# Mutating an antibody Fv against a PqqD family protein

The target is an HPr-rel-A system PqqD family protein from Pseudomonadota. The site spans several strands, their adjoining loops and a helix near the C-terminus.

Target sequence: MHRYRAAPAATLRIEPLDSLTLIYHRTSGITHVVDSPVPELIAALDNQTLTLDEALAALAAAHDLIDPDRAALAARLGELTQAGLVEQV

Starting Fv: VH: QVQLVQSGAEVKKPGASVKVSCKASGYTFTNYIMHWVRQAPGQGLEWMGYIIIGSGTTKYAQNFQDRVTMTRDTSISTAYMELSRLRSDDTAVYYCARGGPFLSGIFGIDYWGQGTTVTVSS VL: DIVMSQSPSSLSASVGDRVTITCKSSQSLKGSIIGLDVLAWYQQKPGKSPKLLIYWASTRASGVPDRFSGSGSGTDFTLTISSLQPEDFATYYCQQGYRGSTFGQGTKLEIK

This is the structural model for those sequences.
């Protein structure tokens, strides 16, 4: 069972805009435009490791997610891991 | 391949509503933003709003706030834009357009639908 | 809404010319924490959908020739075509993504 953790907070600069958020990743030098639930997911994974199902539960508890899609979150975790914003541990 | 396929042309009378569909394929629909942009004949691009597909959150341009509704059906990877109380100056080509690939460092609109012509005439 | 103003509205030029198009926003598009400008440029040919040219004010999109460049920051932005080619005759739009989105009114580039 895979566990996930956000990249160290020191490597991230986060700027909320209107409905979107910018995330600068110092390690890659890339600035990403992201939406909900990416900022919330990164916050839930900050300095802790969670499984996919634990991350789903954390997002559902903290946010108005209607009908959460486990497959979509798994795909997003994979994309975040590829970008280096999340680590698989 | 990413594709955005829109519903066919519409002819409407003033006062009616139109609902344009946009079927997405070739990517994870719920991880992106869908913009709606229109272009009247001989005119520039006019942003109408977007929907964040994953959450359903919408943001509308001021000019459309009271007449536009953007929705999606994630089970069929389809976004919708409905414009009500149509008038002749709503005659335009309406585009759905995907916000750039998240987590690639790209900002902007990278894929556009083919456009849907809506003609409003009495 | 953030207003985007382009100038000129239209422009006639010859193949080989250097062309500049400007775009002004009613408020800064620069992130206060990250310092990037949330500004893109598009090319649109008649009967076609727009094509992304530049994002983050100065970053060329994949496959865009290096004769296209973007510059500027804050509220003032410029798209430059260093040596105009026949395929570059089109209408160009700037777009802000800082708060919702807004397009400039467009600049039509015509062959002289």
């Amino acid at each position: 069972m895979h566990r996930y953790r956000a990249a160290p907070a020191a490597t991230l600069r986060i700027e909320p805009l209107d409905s979107l958020t910018l995330i600068y990743h110092r390690t890659s030098g890339i600035t990403h435009v992201v939406d909900s639930p990416v900022p919330e997911l990164i916050a839930a994974l900050d300095n802790q490791t969670l499984t996919l199902d634990e991350a789903l539960a954390a997002l559902a508890a903290a946010h108005d997610l209607i009908d959460p899609d486990r497959a979509a979150l798994a795909a997003r975790l994979g994309e975040l891991t590829q970008a280096g914003l999340v680590e698989q541990v | 391949q990413v594709q955005l396929v829109q519903s066919g042309a519409e002819v409407k009378k003033p006062g009616a509503s139109v609902k344009v569909s946009c079927k997405a394929s070739g990517y994870t629909f719920t991880n992106y933003i869908m913009h709606w942009v229109r272009q009247a004949p001989g005119q520039g691009l006019e942003w109408m709003g977007y929907i964040i597909i994953g959450s359903g959150t919408t943001k509308y341009a001021q000019n459309f706030q009271d007449r536009v509704t953007m929705t999606r059906d994630t089970s069929i990877s389809t976004a919708y834009m409905e414009l009500s109380r149509l008038r002749s100056d709503d005659t335009a080509v309406y585009y759905c357009a995907r916000g750039g690939p998240f987590l690639s460092g790209i900002f902007g609109i990278d894929y556009w639908g083919q456009g849907t012509t809506v003609t409003v005439s009495s | 809404d953030i207003v985007m103003s382009q100038s000129p509205s239209s422009l006639s030029a010859s193949v080989g010319d250097r062309v500049t198009i400007t775009c002004k926003s009613s408020q800064s598009l620069k992130g206060s924490i990250i310092g990037l400008d949330v500004l893109a440029w598009y090319q649109q040919k008649p009967g076609k959908s727009p094509k992304l040219l530049i994002y983050w004010a100065s970053t060329r999109a994949s496959g865009v020739p290096d004769r296209f460049s973007g510059s500027g920051s804050g509220t003032d932005f410029t798209l430059t075509i260093s040596s105009l080619q026949p395929e570059d005759f089109a209408t160009y739009y700037c777009q802000q993504g800082y708060r919702g989105s807004t397009f400039g009114q467009g600049t039509k580039l015509e062959i002289k």

Binder residues carry a VH or VL prefix, and unprefixed residues belong to the target. Numbering runs sequentially along each chain. At the start, CDR-L1 lies against E15, CDR-H2 meets D18, S19 and D35, and CDR-H3 reaches across H32 and V33 to the helix.

All structures and binding effects here are computed, not measured. Each variant is built on and compared with the incumbent, the best design so far.

## VH G105T/VL S32N

Predicted binding is weaker with VH G105T/VL S32N. VL N32 keeps the backbone hydrogen bond to E15 but loses the one from the serine side chain. VH T105 only grazes I30 and T31, much as glycine does. Either mutation could be responsible.

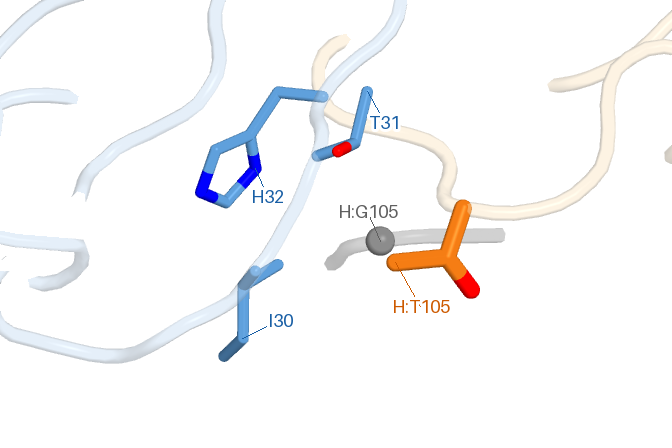
VH G105T near I30, T31 and H32, with the old residue gray, the new one orange and target residues blue. Here and below, any dashes link polar atoms that lie close in one sampled model; some don't hold up in repeat predictions, and the text doesn't count them.

## VH I52Y/VL I33H

VH I52Y/VL I33H makes the modelled interaction much weaker. In the incumbent, VH I52 rests against D35, and VL I33 contacts E15 through packing and a backbone hydrogen bond. The variant cannot be placed reliably on the target, so crowding by the new rings is only a guess.

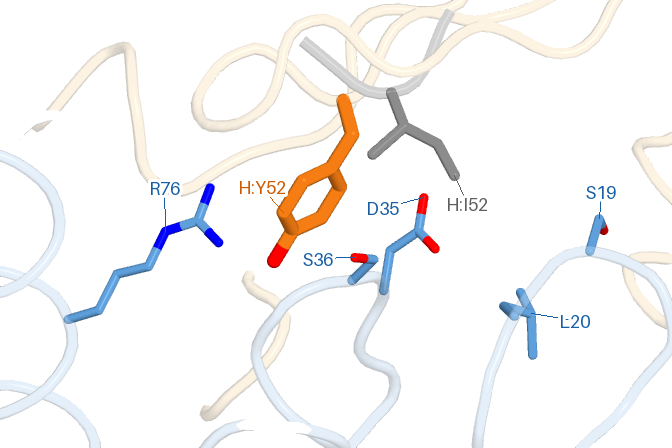
VH I52Y with S19, L20, D35 and R76.

## VL I34T

VL I34T leaves predicted binding about the same. Isoleucine lies against R13, E15, L22, I23, Y24 and T31. Threonine packs only against L22, but keeps the backbone bond to E15 and adds a side-chain hydrogen bond there, which may offset the lost packing.

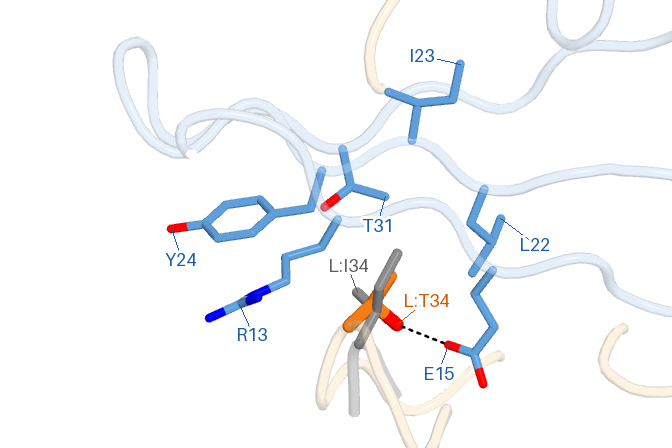
VL I34T among R13, E15, L22 and Y24.

## VL I34L

With VL I34L, the modelled interaction gets weaker. Leucine keeps much of the packing but loses I23 and T31, and the VL S32 side chain no longer bonds to E15. Unlike threonine, leucine offers no polar group in exchange, which may explain the difference.

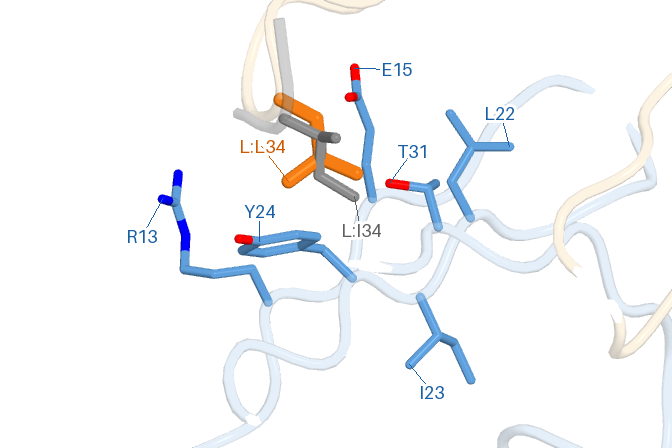
VL I34L beside E15, L22, I23 and T31.

## VH P101G/VL G31A

Predicted binding is stronger for VH P101G/VL G31A, which becomes the incumbent. The new methyl group at VL 31 turns a glancing contact with E15 into packing. VH G101 brushes V33, whereas proline has no lasting contact, and removing the ring may let CDR-H3 relax. The two contributions cannot be separated here.

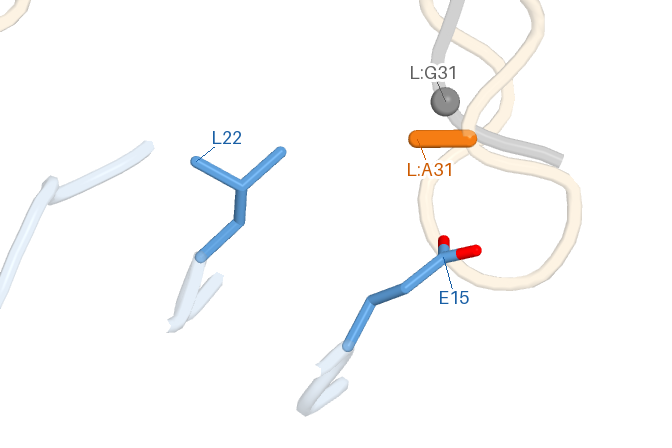
VL G31A next to E15 and L22.

## VL L36K/VL Y98D

The pair VL L36K/VL Y98D weakens predicted binding. Lysine largely gives up leucine's contact with T31, while aspartate still sits against L17, as tyrosine does. Placing charges on this uncharged surface is probably costly, despite added packing from VH F107 and VL V38.

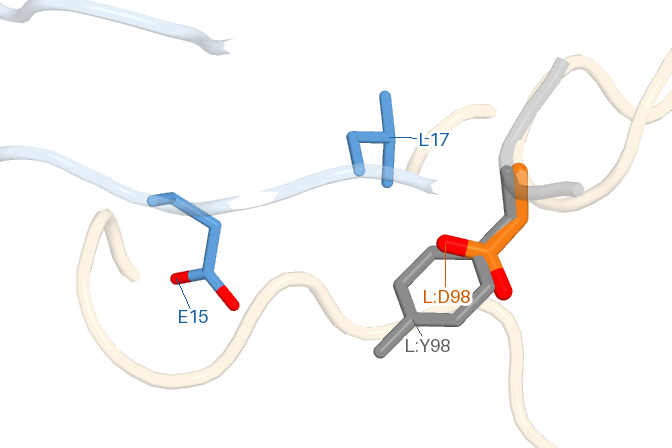
VL Y98D with E15 and L17.

## VL S32E

The modelled interaction is essentially unchanged by VL S32E. In this incumbent, serine bonds to E15 only through the backbone, and glutamate does the same. The added negative charge presumably stays clear of the E15 carboxylate.

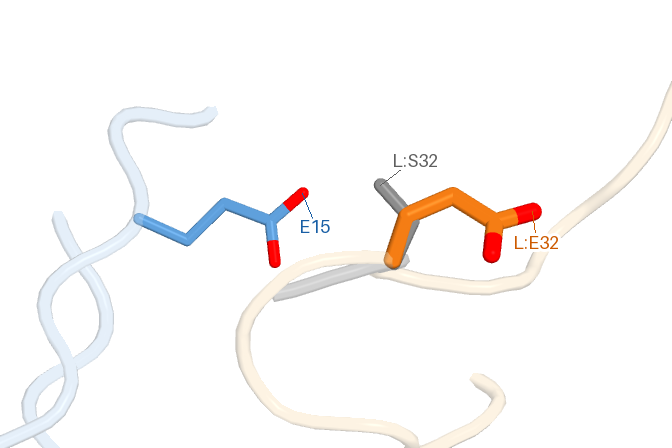
VL S32E beside E15.

## VH L103K

VH L103K strengthens predicted binding and is carried forward. Lysine keeps leucine's packing against H32 and A83, adding a backbone hydrogen bond to H32 and a hydrogen bond to Q82. VH G101 and VH F102 now pair with the V33 backbone. A long aliphatic chain with a polar tip seems to suit this spot between strand and helix.

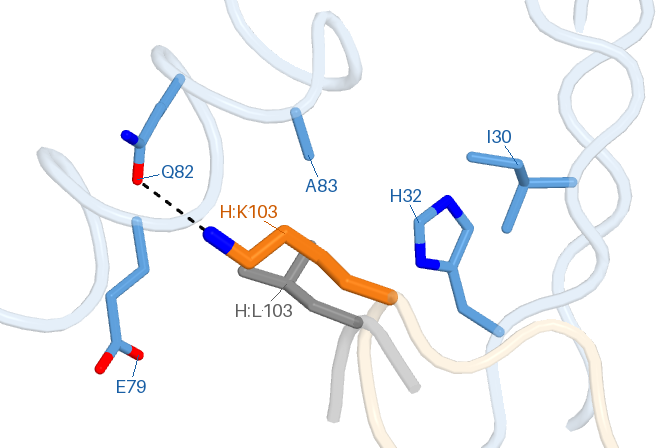
VH L103K with H32, E79, Q82 and A83.

## VH G101L/VH F102N

Predicted binding is much weaker after VH G101L/VH F102N. Phenylalanine nestles among H32, V34, E79, L80 and A83, whereas the smaller, polar asparagine only skims the surface. Both mutated positions lose their backbone bonds to V33, and VH K103 comes away from H32 and A83. Either mutation could unseat the loop.

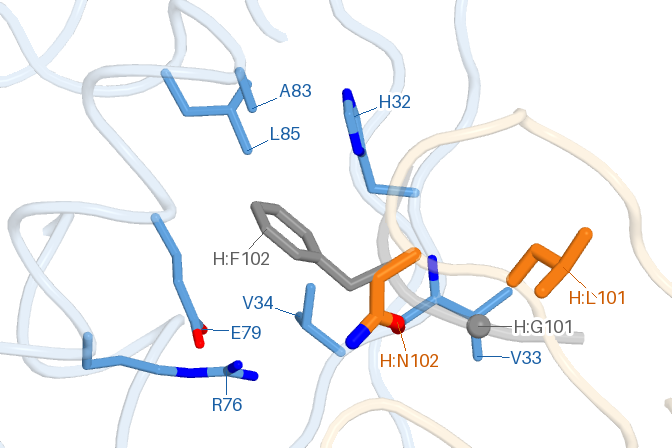
VH G101L/VH F102N near H32, V33, V34 and E79.

## VH G101D

On its own, VH G101D makes the modelled interaction much weaker. Aspartate finds no stable contact, the loop's backbone pairing with V33 disappears, and VH K103 loses its bond to H32. The pairing may depend on glycine's small size or its backbone freedom.

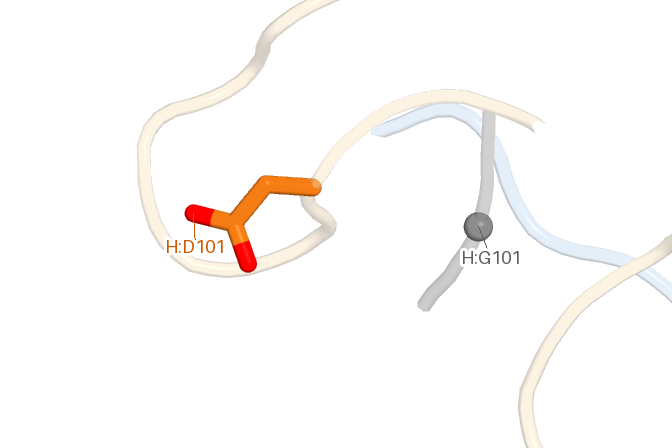
VH G101D, with the old binder laid onto the new pose and no target residue close enough to draw.

## VH T57H

VH T57H has little effect on predicted binding. Histidine forms a hydrogen bond to D35, which threonine scarcely reaches, and VH G105 pairs with the T31 backbone. These added contacts do not explain the flat outcome, and the incumbent stays.

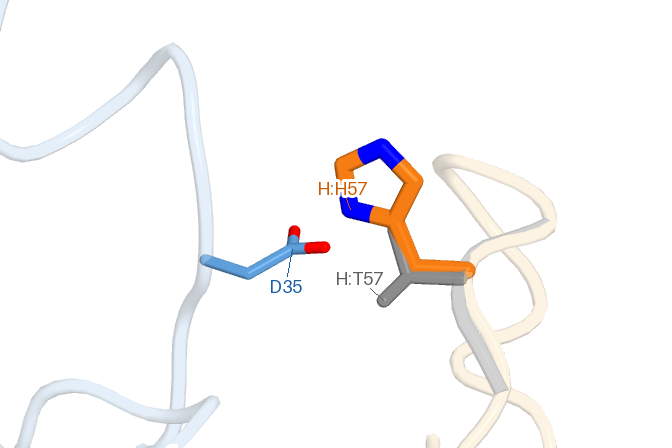
VH T57H next to D35.

## VH F102R

The modelled interaction gets much weaker with VH F102R. Arginine keeps the backbone bond to V33 and forms a salt bridge with E79, but the ring's packing is gone. Neighbouring VH G101 and VH K103 also lose their backbone bonds to the target. A charge pair apparently cannot replace nonpolar bulk against V34, L80 and A83.

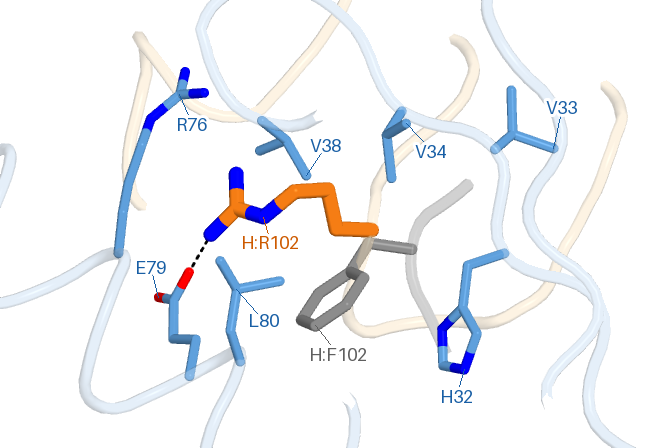
VH F102R among H32, V33, V34, E79 and L80.

## VH G54R

With VH G54R, predicted binding is stronger, and the variant becomes the incumbent. Glycine makes no persistent contact, while arginine reaches the helix, lies along R76 and forms a salt bridge with E79. VH G105 also pairs with the T31 backbone. These gains seem to outweigh repulsion from the nearby positive charge of R76.

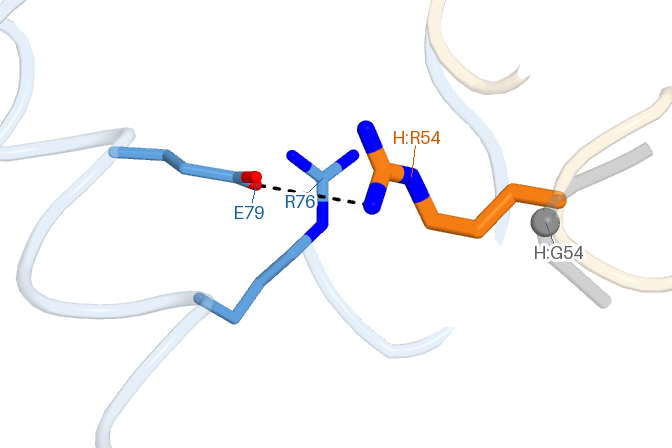
VH G54R with R76 and E79.

## VH G101V

VH G101V gives much weaker predicted binding. Valine loses the backbone bond to V33, and VH K103 no longer holds H32 or A83. Since a nonpolar residue fares as badly as aspartate, the likely problem is having a side chain here at all.

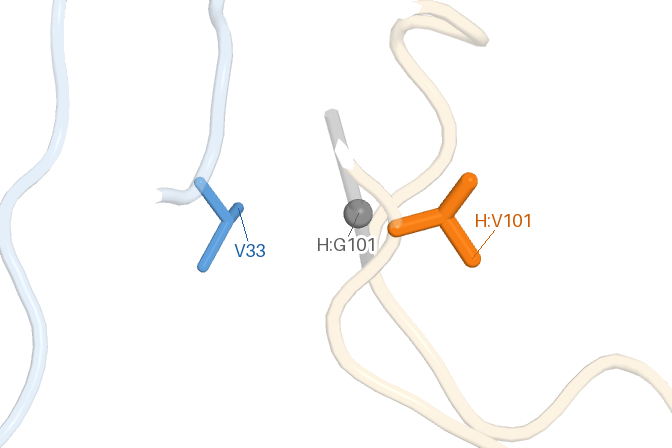
VH G101V beside V33.

## VL S32R

Predicted binding holds roughly steady with VL S32R. Arginine preserves the backbone bond to E15, just as glutamate does. Tolerance of both charges suggests that this side chain contributes little in these designs.

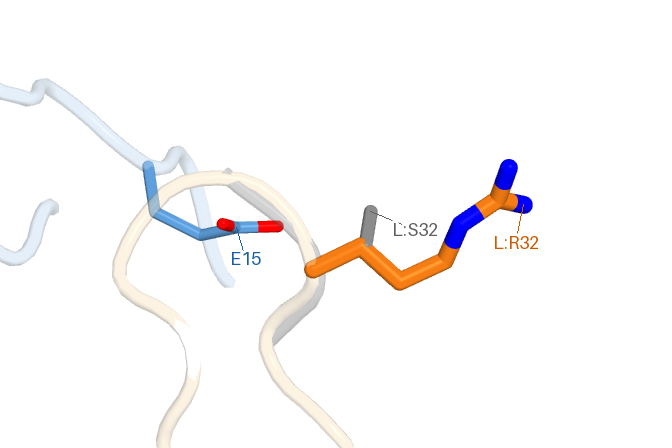
VL S32R next to E15.

## VH F102E/VH S104Q

For VH F102E/VH S104Q, the modelled interaction is much weaker. Glutamate retains only V34 from the ring's packing, and its salt bridge to R76 leaves it close to the like-charged E79. Backbone pairing with V33 and T31 is lost. Neither residue at VH 104 makes steady contact, so VH F102E is the likelier cause, though it is not tested alone.

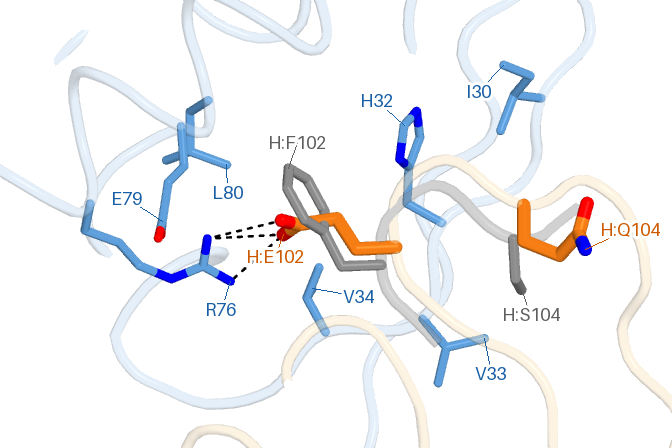
VH F102E/VH S104Q near V33, V34, R76 and E79.

## VH Y50V/VH G105A

VH Y50V/VH G105A weakens the modelled interaction. The shorter valine loses tyrosine's contact with L20, which VH F107 also gives up. Alanine loses glycine's backbone bond to T31. The cost could come from the packing, the pairing or both.

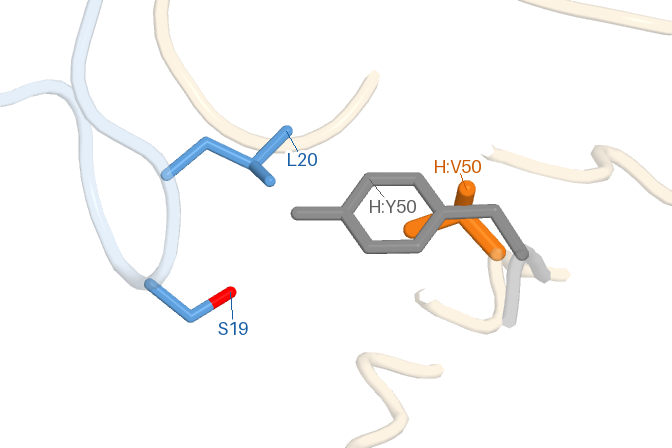
VH Y50V with S19 and L20.

## VH F107L

Predicted binding is about level after VH F107L, so the incumbent stays. Leucine loses the ring's contact with L20 but still covers L22 and V33. A smaller hydrophobic side chain appears sufficient for this patch.

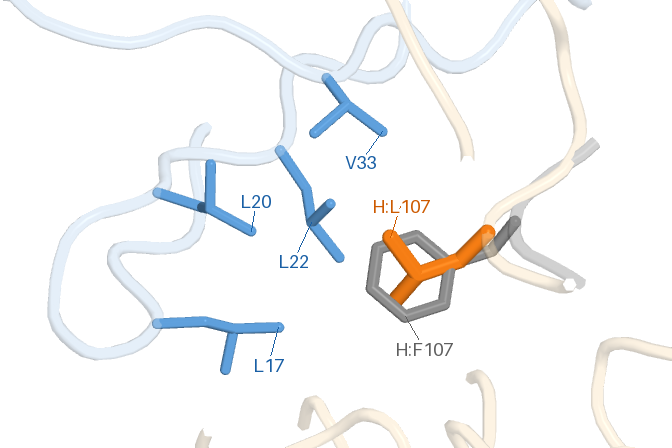
VH F107L among L17, L20, L22 and V33.

## VH G54R/VH P101G/VH L103K/VL G31A

The best design overall carries VH G54R/VH P101G/VH L103K/VL G31A. Its predicted binding is much stronger than that of the starting Fv, and its interface is modelled with confidence.

Final Fv: VH: QVQLVQSGAEVKKPGASVKVSCKASGYTFTNYIMHWVRQAPGQGLEWMGYIIIRSGTTKYAQNFQDRVTMTRDTSISTAYMELSRLRSDDTAVYYCARGGGFKSGIFGIDYWGQGTTVTVSS VL: DIVMSQSPSSLSASVGDRVTITCKSSQSLKASIIGLDVLAWYQQKPGKSPKLLIYWASTRASGVPDRFSGSGSGTDFTLTISSLQPEDFATYYCQQGYRGSTFGQGTKLEIK

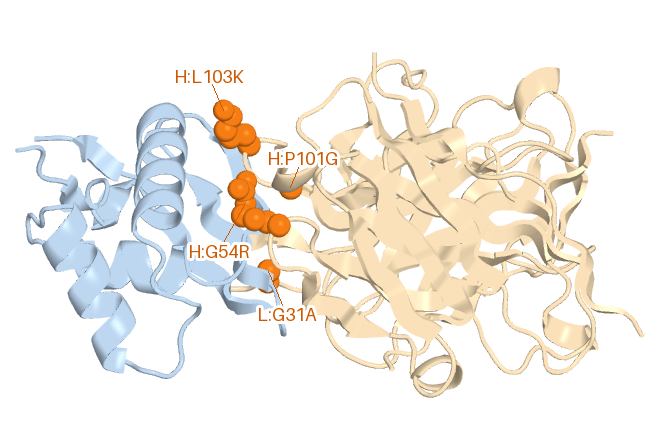
The whole final complex, with the target pale blue, the binder pale orange and side chains that differ from the start as orange spheres.

## What the target wants from a binder

The predictions favor a CDR-H3 whose backbone bonds to the strand from T31 to V33. They prefer glycine at VH 101, phenylalanine at VH 102 between strand and helix, and lysine at VH 103 against H32 and A83. Glycine is also the safer choice at VH 105, although it is only ever changed alongside another mutation.

Around this core, the models favor arginine at VH 54 to reach E79, and accept phenylalanine or leucine at VH 107 over L22 and V33. VH Y50 and VH I52 cover L20, VL Y98 covers L17, and the untested VH K59 pairs with D18. CDR-L1 holds E15 through backbone bonds, with alanine packing at VL 31. VL 32 tolerates either charge, and VL 34 does better with isoleucine or threonine than with leucine.

The predictions argue most strongly against a side chain at VH 101, a polar or charged replacement for VH F102, and the paired rings of VH I52Y/VL I33H. New polar contacts look useful only where packing and backbone pairing stay intact.